Editing an antibody against a Cellvibrionaceae DUF1330 protein

Target, a DUF1330 domain-containing protein from Cellvibrionaceae: MRSYIHVDVNIKDMERFKEYAARIPEIIEKHGGRYIVKGAEPKVIRSSDRIPQYVVVIEFPSVENADNFIKERESFGLTELFNQSTEGRILSVEGCI

Starting antibody Fv, numbered sequentially along each chain: VH: EVKLEESGGGLVQPGGSMKLSCAASGFIFGLTYMDWVRQSPEKGLEWVAEIEDKSFNYAIHYAESVKGRFTVSRDDSKSSVYLQMNSLRAEDTGIYYCSGNVFLYWGQGTLVTVSA VL: QVVLTQSPGIMSASPGEKVTITCSASSSVKLMYWFQQKPGTSPKLWIYSVSKLASGVPARFRGSGSGTSYSLTISRMEAEDAATYYCQQLLSDSVTFGGGTKLEIK

Structure prediction before any mutation:
Amino acid sequence: MRSYIHVDVNIKDMERFKEYAARIPEIIEKHGGRYIVKGAEPKVIRSSDRIPQYVVVIEFPSVENADNFIKERESFGLTELFNQSTEGRILSVEGCI
Amino acid sequence: EVKLEESGGGLVQPGGSMKLSCAASGFIFGLTYMDWVRQSPEKGLEWVAEIEDKSFNYAIHYAESVKGRFTVSRDDSKSSVYLQMNSLRAEDTGIYYCSGNVFLYWGQGTLVTVSA
Amino acid sequence: QVVLTQSPGIMSASPGEKVTITCSASSSVKLMYWFQQKPGTSPKLWIYSVSKLASGVPARFRGSGSGTSYSLTISRMEAEDAATYYCQQLLSDSVTFGGGTKLEIK
Repeated sequence: MRSYIHVDVNIKDMERFKEYAARIPEIIEKHGGRYIVKGAEPKVIRSSDRIPQYVVVIEFPSVENADNFIKERESFGLTELFNQSTEGRILSVEGCI
Repeated sequence: EVKLEESGGGLVQPGGSMKLSCAASGFIFGLTYMDWVRQSPEKGLEWVAEIEDKSFNYAIHYAESVKGRFTVSRDDSKSSVYLQMNSLRAEDTGIYYCSGNVFLYWGQGTLVTVSA
Repeated sequence: QVVLTQSPGIMSASPGEKVTITCSASSSVKLMYWFQQKPGTSPKLWIYSVSKLASGVPARFRGSGSGTSYSLTISRMEAEDAATYYCQQLLSDSVTFGGGTKLEIK
């Protein structure tokens, strides 16, 4: 089963976010991931919660690949860059195909 | 393998114009912001211009020294970025590099010589 | 605009010596970048986000600093480390480089 990392954020520190965004693709690729949605401002159909500025979806070959990506992301201090630069969430979701 | 290849440099007289091109491959160009950086013996490395990707609405920024004279643009369908340089001055002489992804990727540069 | 001042402008080091190159900013910055450039080649990202080594950079390199004071350190100089090193900062609407430090091998 493929696995997906879903991110939705509002950016509050563009300098730190740009650094995060520049470094994360190498780690994504190392673990077999690829962006399938990146950055476009979402069209709101309905919301009962915060409306994010940006949505990212990263596809991985398996849950294990996604989990290993998360571990390496943390070990490079990229979690801190992301948390300092954004308001939002990261979700790990197993796919149905 | 990431590759950036600049072209279009050469000799030009003061007050003249020149257009530089940078062709990119080996990464998702449409998701990457791009910069132009120049280098001369007198000034070392000097940032010139930046154009952001679609997720940042293709925002453009220029160094003060080139504002009003230079125009950066990109064509995502050709994985290319361009620098139109007008009203060239002797101090614009240098090697012009195309750079991508927060200065991670660099081309080999193209020489621009502005001389009478 | 943030001005970056590198020191020294030129220095020499023998193999095995510790090398320290400094970069001083005219106002506080959050992140600092370092580039290595050898004659006839393009700059290479060497250290990013103050202290993170770019891919392929030897472990003998270290970046450190905060606020207005930053440094690049080589624990034991090797001949291949001879190059010019530039520091760089970027704000949301501007980018500046230091003047460079030419490091030579004795």

All structures and outcomes here come from computation, and none has been measured in an experiment.

What does heavy Ser55Asp with light Leu90Ala do to the starting design, our baseline? Ser55, in CDR-H2, brushes target Lys38, Gly39, Ala40 and Tyr54. Leu90, in CDR-L3, grazes target Glu15.

Prediction: The mutant comes out behind, with no reliable placement on the target and so no new contacts to read. Aspartate might seem to suit Lys38, but a carboxylate could be costly to bury against this strand.

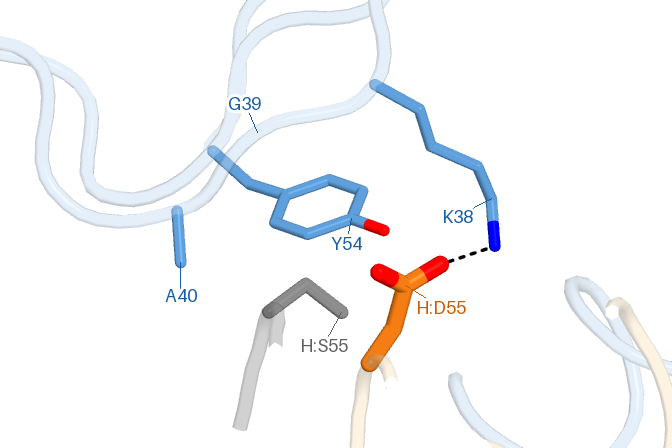
Heavy Ser55Asp, with the old side chain gray, the new one orange, and target Lys38, Gly39, Ala40 and Tyr54 blue. Each close-up shows one of several predicted models, with close polar atoms joined by dashes; some don't hold up in repeat predictions, and the text doesn't count them.

How does heavy Leu31Gly with light Ser49Tyr compare? Leu31, in CDR-H1, rests on target Lys38, and Ser49, in CDR-L2, lies against target Glu19.

Prediction: It falls behind the baseline, and its binding position is uncertain. Glycine gives up the side chain that covered Lys38, while tyrosine may need more room than serine leaves. Either could be responsible.

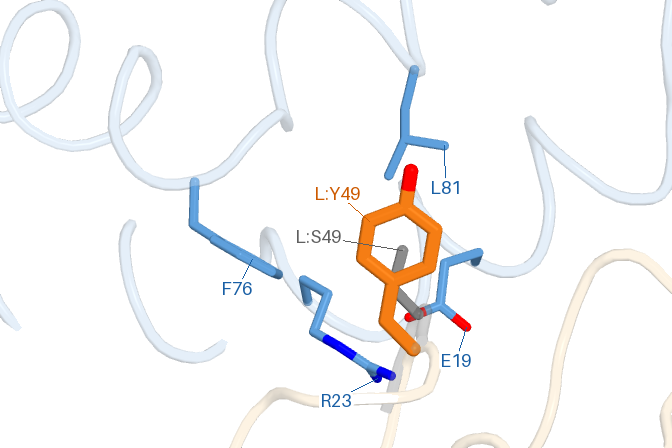
Light Ser49Tyr with target Glu19, Arg23, Phe76 and Leu81.

What about heavy Glu52Tyr/Ser55Asp? Glu52, in CDR-H2, forms a salt bridge with target Lys18, and Ser55 skims the target strand around Gly39.

Prediction: This pair comes out behind, with no dependable model of the complex. Asp55 has now appeared with two different partners, which makes it a suspect, though the large ring at 52 might also fit poorly.

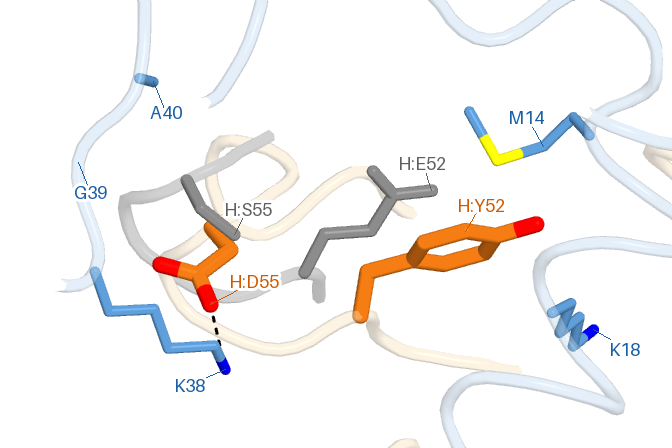
Heavy Glu52Tyr/Ser55Asp with target Met14, Lys18, Lys38, Gly39 and Ala40.

Suppose the edits are heavy Leu104Val and light Lys30Arg? Leu104, in CDR-H3, just reaches target Arg23. Lys30, in CDR-L1, makes a salt bridge to target Asp13 while lying against the like-charged target Arg16.

Prediction: The baseline stays ahead, and the mutant cannot be placed with confidence. Arginine keeps the charge, but its broader tip may be awkward beside Arg16. The shorter Val104 could matter too.

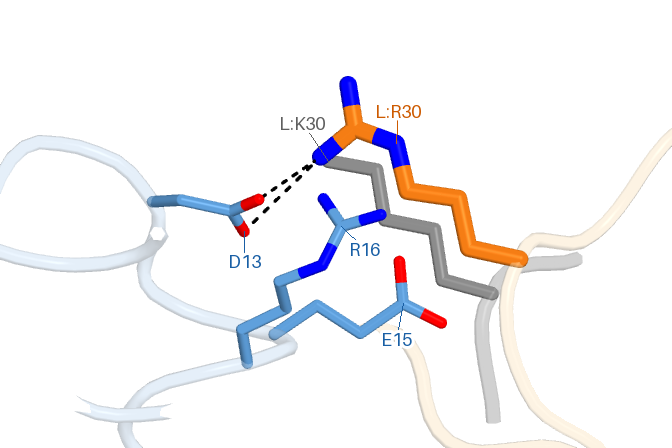
Light Lys30Arg with target Asp13, Glu15 and Arg16.

What follows from heavy Asn101Lys with light Leu90Asp? Asn101, in CDR-H3, sits on target Ala22 and hydrogen bonds to its backbone. Leu90 lightly touches target Glu15.

Prediction: The mutant ends up behind, without a clear binding arrangement. Both edits plausibly bring like charges together, Lys101 near target Arg23 and Asp90 near Glu15.

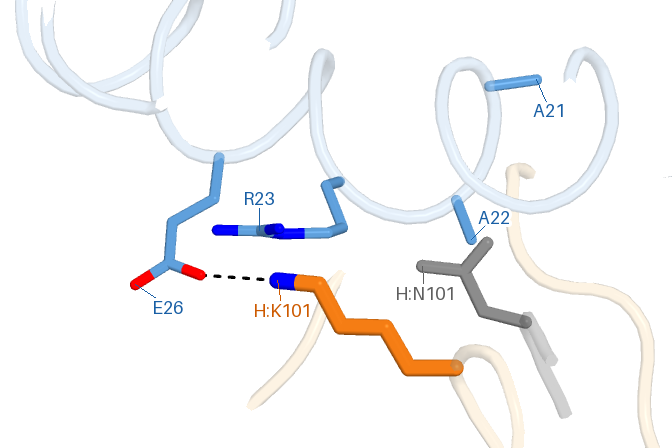
Heavy Asn101Lys with target Ala21, Ala22, Arg23 and Glu26.

How does heavy Ser55Asn with light Tyr48Glu fare? Ser55 borders target Lys38 through Ala40. Tyr48, a framework residue, leans on target Arg23.

Prediction: It comes out behind, and no trustworthy complex emerges. Asparagine is neutral, so any trouble at 55 may involve size. Glutamate could pair with Arg23 in principle, but offers less nonpolar surface for the arginine to lie on.

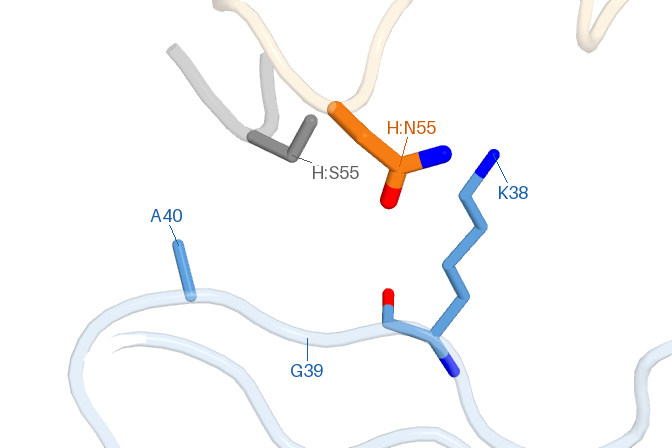
Heavy Ser55Asn with target Lys38, Gly39 and Ala40.

And heavy Asn101Val with light Ser49Lys? Asn101 hydrogen bonds to the backbone of target Ala22, and Ser49 sits against target Glu19.

Prediction: This mutant trails the baseline, its position on the target unresolved. A valine side chain cannot make that hydrogen bond. Lysine complements Glu19 in charge but, like the earlier tyrosine, may be too large for position 49.

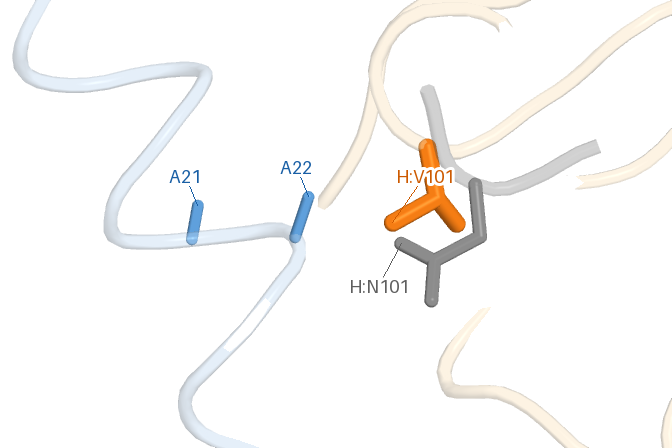
Heavy Asn101Val with target Ala21 and Ala22.

What happens with heavy Phe56Val/Asn101Trp? Phe56, in CDR-H2, nestles against target Met14, Phe17 and Tyr54, while Asn101 holds target Ala22.

Prediction: The pair lands behind, with no convincing fit. Valine probably underfills the hydrophobic patch. Tryptophan, like lysine and valine before it, lacks the compact amide that may be what suits position 101.

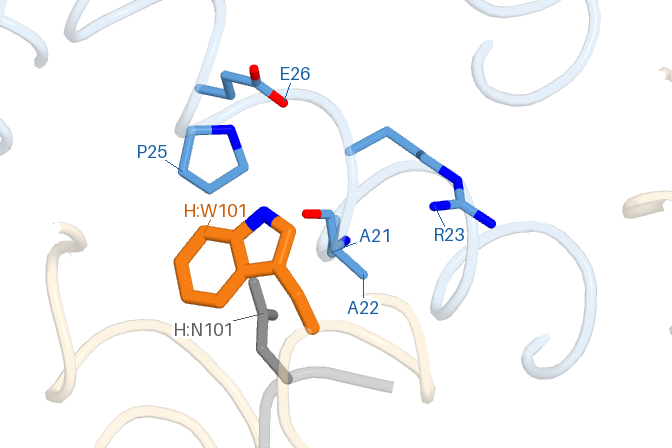
Heavy Asn101Trp with target Ala21, Ala22, Arg23, Pro25 and Glu26.

Where does light Leu31Val/Lys52Arg leave the design? Light Leu31, in CDR-L1, rests on target Glu19. Lys52, in CDR-L2, hydrogen bonds to the backbone of target Phe76.

Prediction: It is behind the baseline, and the modelled binding position is unreliable. Both edits preserve chemical character, so shape is a likelier cause. Valine, for instance, has less reach toward the target helix.

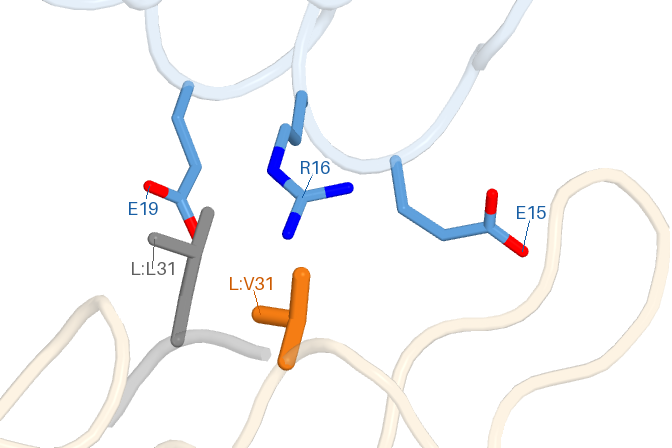
Light Leu31Val with target Glu15, Arg16 and Glu19.

What does heavy Ser55His with light Lys30Arg give? Ser55 lies at the edge of target Lys38 through Ala40, and Lys30 pairs with target Asp13.

Prediction: The mutant comes out behind and finds no well-defined position. Histidine fits the idea that space at 55 is limited, but Arg30 was also in an earlier mutant that fell behind, so the blame cannot be assigned.

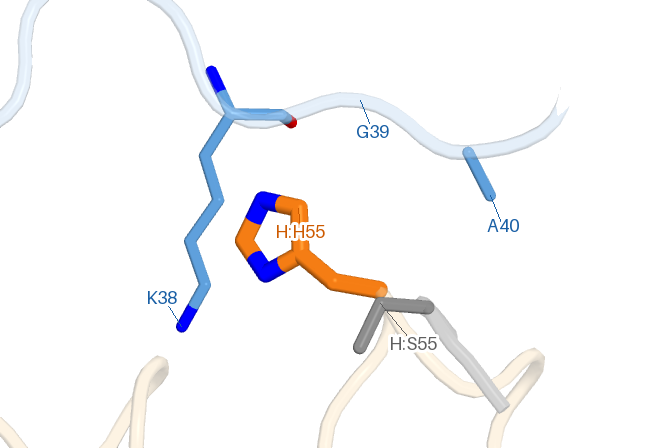
Heavy Ser55His with target Lys38, Gly39 and Ala40.

How about light Lys30Glu/Tyr48Glu? Lys30 sits between target Asp13 and Arg16, and Tyr48 covers target Arg23.

Prediction: The baseline remains in front, and the mutant yields no credible complex. Although each glutamate has a target arginine nearby, Glu30 would also face the acidic Asp13 and Glu15. Matching one neighbor's charge may achieve little on such a mixed surface.

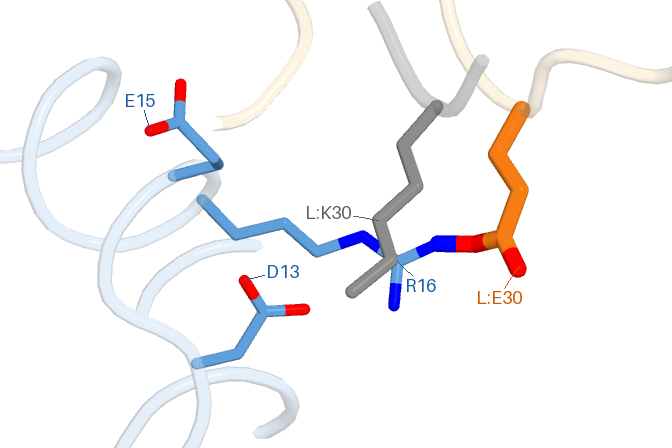
Light Lys30Glu with target Asp13, Glu15 and Arg16.

What is the effect of light Lys30Pro/Leu90Met? Lys30 contacts target Asp13 and Arg16, while Leu90 only skims target Glu15.

Prediction: This mutant finishes behind, with its placement in doubt. Proline removes the charge that paired with Asp13 and may bend CDR-L1. The part played by methionine is unknown.

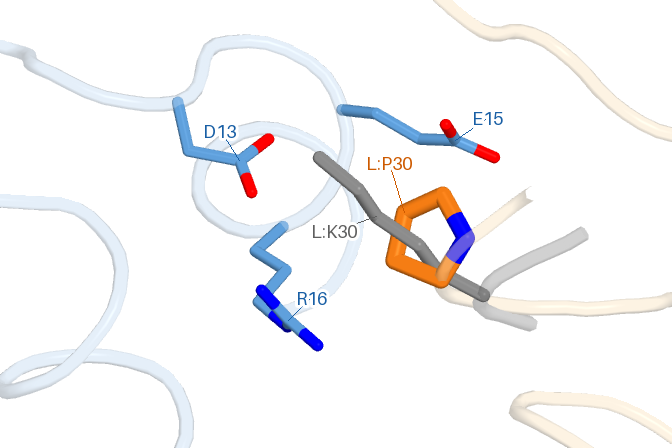
Light Lys30Pro with target Asp13, Glu15 and Arg16.

What does heavy Tyr33Phe/Asn57Arg do? Heavy Tyr33, in CDR-H1, lies on target Lys18. Asn57, in CDR-H2, has no lasting contact with the target.

Prediction: The mutant comes out ahead and becomes the baseline, so both edits carry forward. Phe33 still lies on Lys18. Arg57 reaches target Glu41, in a loop, and forms a salt bridge, while heavy Ser55 gains a backbone-to-backbone hydrogen bond with target Ala40. The long, positive side chain plausibly anchors CDR-H2 beside the strand, though removing the hydroxyl at 33 may also contribute.

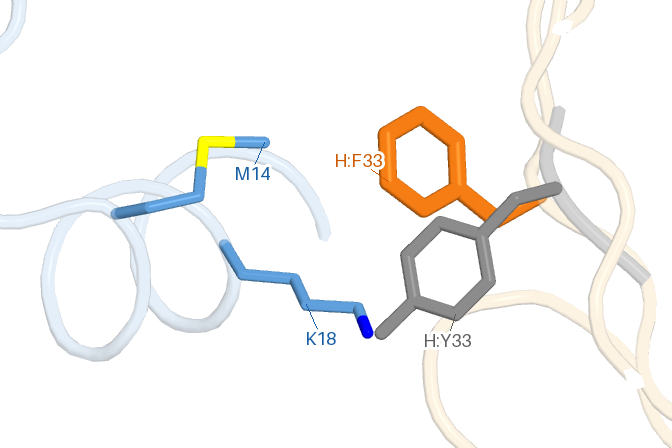
Heavy Tyr33Phe with target Met14 and Lys18.

How does light Leu31Ile/Tyr33Phe compare with this baseline? Light Leu31 now rests on target Arg16 and Glu19. Light Tyr33 lies against Glu19 and hydrogen bonds to it.

Prediction: It falls behind. Ile31 shifts to target Glu15 and Arg16, and Phe33 only grazes Glu19 and Arg23. Light Ser49 gains a backbone hydrogen bond to Glu19, but the bonds from heavy Ser55 to target Ala40 and from light Lys52 to target Phe76 disappear. The likely cost is a looser hold on Glu19, which loses both the leucine and the tyrosine hydroxyl.

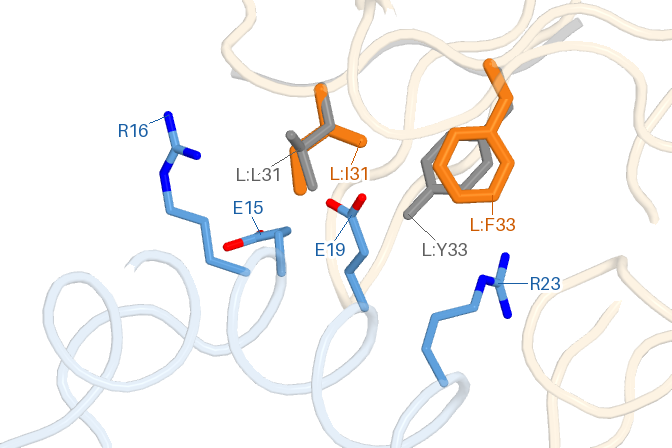
Light Leu31Ile/Tyr33Phe with target Glu15, Arg16, Glu19 and Arg23.

What about light Tyr48Phe/Leu91Tyr? Tyr48 leans on target Arg23, and Leu91, in CDR-L3, brushes target Glu15.

Prediction: The mutant is about level with the baseline, and neither edit is kept. Phe48 contacts Glu19 as well as Arg23, while Tyr91 still only brushes Glu15. Light Tyr33 gains a hydrogen bond to Arg23, and light Lys52 loses its bond to target Phe76. The hydroxyl at 48 seems dispensable.

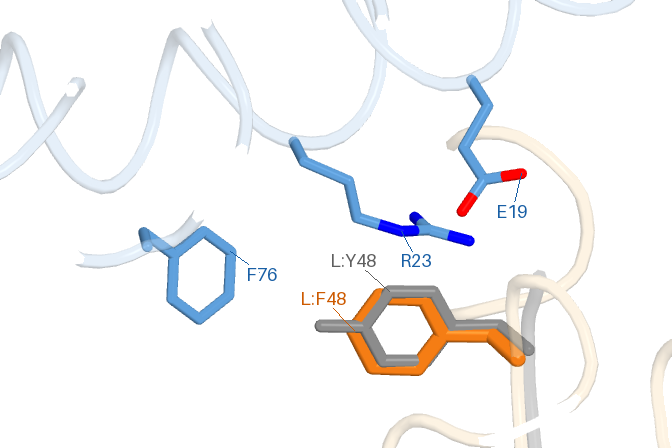
Light Tyr48Phe with target Glu19, Arg23 and Phe76.

What happens with heavy Ser55Thr and light Leu91Val? In this baseline Ser55 fits against target Lys38 and Tyr54, hydrogen bonds to Tyr54 and pairs backbones with target Ala40. Leu91 grazes target Glu15.

Prediction: The mutant comes out behind. Thr55 retains only its packing on Tyr54, Val91 has no persistent target contact, and the bond from light Lys52 to target Phe76 is lost. Even an added methyl group may be too much at 55, although the shorter Val91 could share the cost.

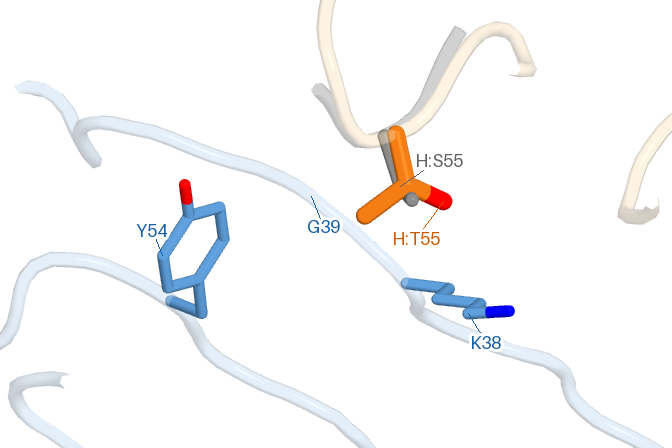
Heavy Ser55Thr with target Lys38, Gly39 and Tyr54.

How does heavy Leu31Ile with light Tyr48Leu fare? Heavy Leu31 now touches target Tyr35 and Lys38, and Tyr48 covers target Arg23.

Prediction: This pair moves ahead and becomes the baseline. Ile31 keeps both contacts and adds target Pro25, Leu48 still rests on Arg23, and heavy Ser55 gains a hydrogen bond to Lys38. Isoleucine's branching may better fill the space between the target's helix and strands. Position 48 appears to need nonpolar surface more than a ring, but the two edits cannot be weighed separately.

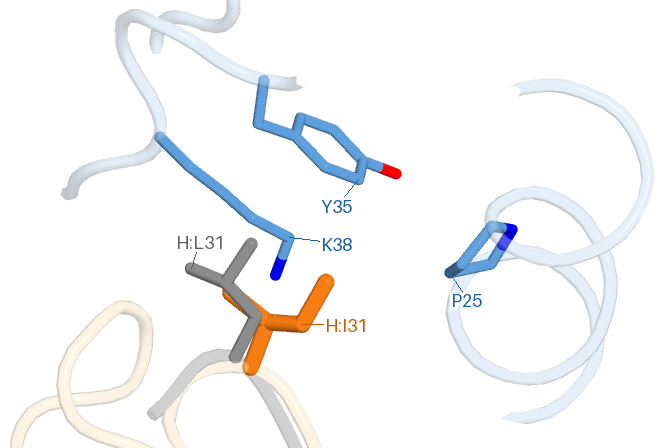
Heavy Leu31Ile with target Pro25, Tyr35 and Lys38.

What does heavy Glu52Leu with light Leu90Val give? In the present baseline Glu52 no longer has its salt bridge to target Lys18 and merely brushes target Met14. Leu90 grazes target Glu15.

Prediction: The mutant comes out far ahead, and both edits are kept. Their own contacts are slight, Leu52 with Met14 and Lys18, and Val90 with Glu15 and Lys18. Elsewhere, heavy Phe33 gains contact with target Ala21, light Lys30 settles against Glu15, and the backbone of light Leu91 hydrogen bonds to Lys18. Removing an unpaired charge and trimming position 90 may let the antibody seat more closely around Lys18, though the direct contacts do not explain so large a gain.

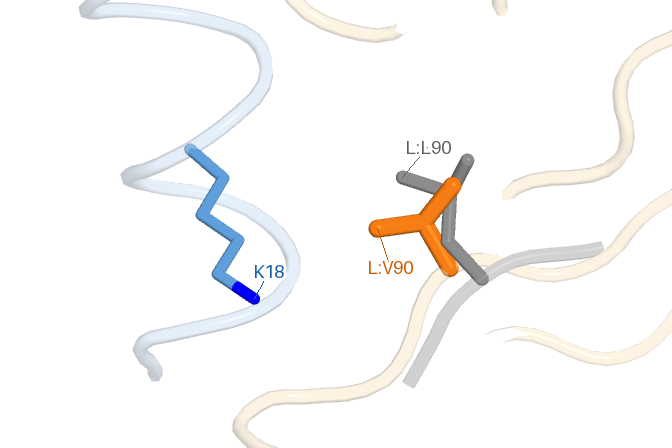
Light Leu90Val with target Lys18.

This mutant is the best design overall, far ahead of the start in the prediction and with a confidently modelled interface. It carries heavy Leu31Ile/Tyr33Phe/Glu52Leu/Asn57Arg and light Tyr48Leu/Leu90Val.

Final sequence: VH: EVKLEESGGGLVQPGGSMKLSCAASGFIFGITFMDWVRQSPEKGLEWVAEILDKSFRYAIHYAESVKGRFTVSRDDSKSSVYLQMNSLRAEDTGIYYCSGNVFLYWGQGTLVTVSA VL: QVVLTQSPGIMSASPGEKVTITCSASSSVKLMYWFQQKPGTSPKLWILSVSKLASGVPARFRGSGSGTSYSLTISRMEAEDAATYYCQQVLSDSVTFGGGTKLEIK

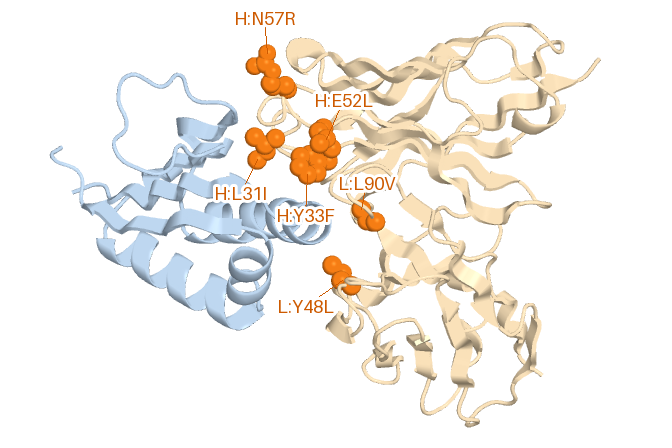
The whole final complex, with the target pale blue, the antibody pale orange and the side chains that differ from the start as orange spheres.

What does this target want from a binder? The predictions favor a close fit around the target helix running through Met14 to Arg23, though the edits came in pairs and single-position preferences remain inferences. Target Lys18 is met by the acid of heavy Glu50, the backbones of light Leu91 and Ser92, and the nonpolar heavy Phe33 and Val102, with Leu52 and light Val90 at the margin. Target Glu19 suits light Leu31 and the hydroxyls of light Tyr33 and Ser49. The backbone of target Ala22 suits the small amide of heavy Asn101, and target Arg23 a nonpolar partner such as light Leu48. Light Lys30 supplies positive charge for target Asp13 and Glu15.

Beside the helix, the predictions favor aromatic heavy Phe56 against target Ile11, Met14, Phe17 and Tyr54, and branched heavy Ile31 against target Pro25, Tyr35 and Lys38. Heavy Ser55 is small and polar enough to bond along the strand, flanked by salt bridges from heavy Asp53 to target Lys38 and from heavy Arg57 to target Glu41.

The predictions argue against enlarging heavy Ser55 or light Ser49, replacing heavy Asn101 or light Lys30, shrinking heavy 31 or 56, and loosening the hold on target Glu19. They also discourage acids at light 48 and 90: an opposite charge somewhere nearby seems to be no substitute for a side chain that fits.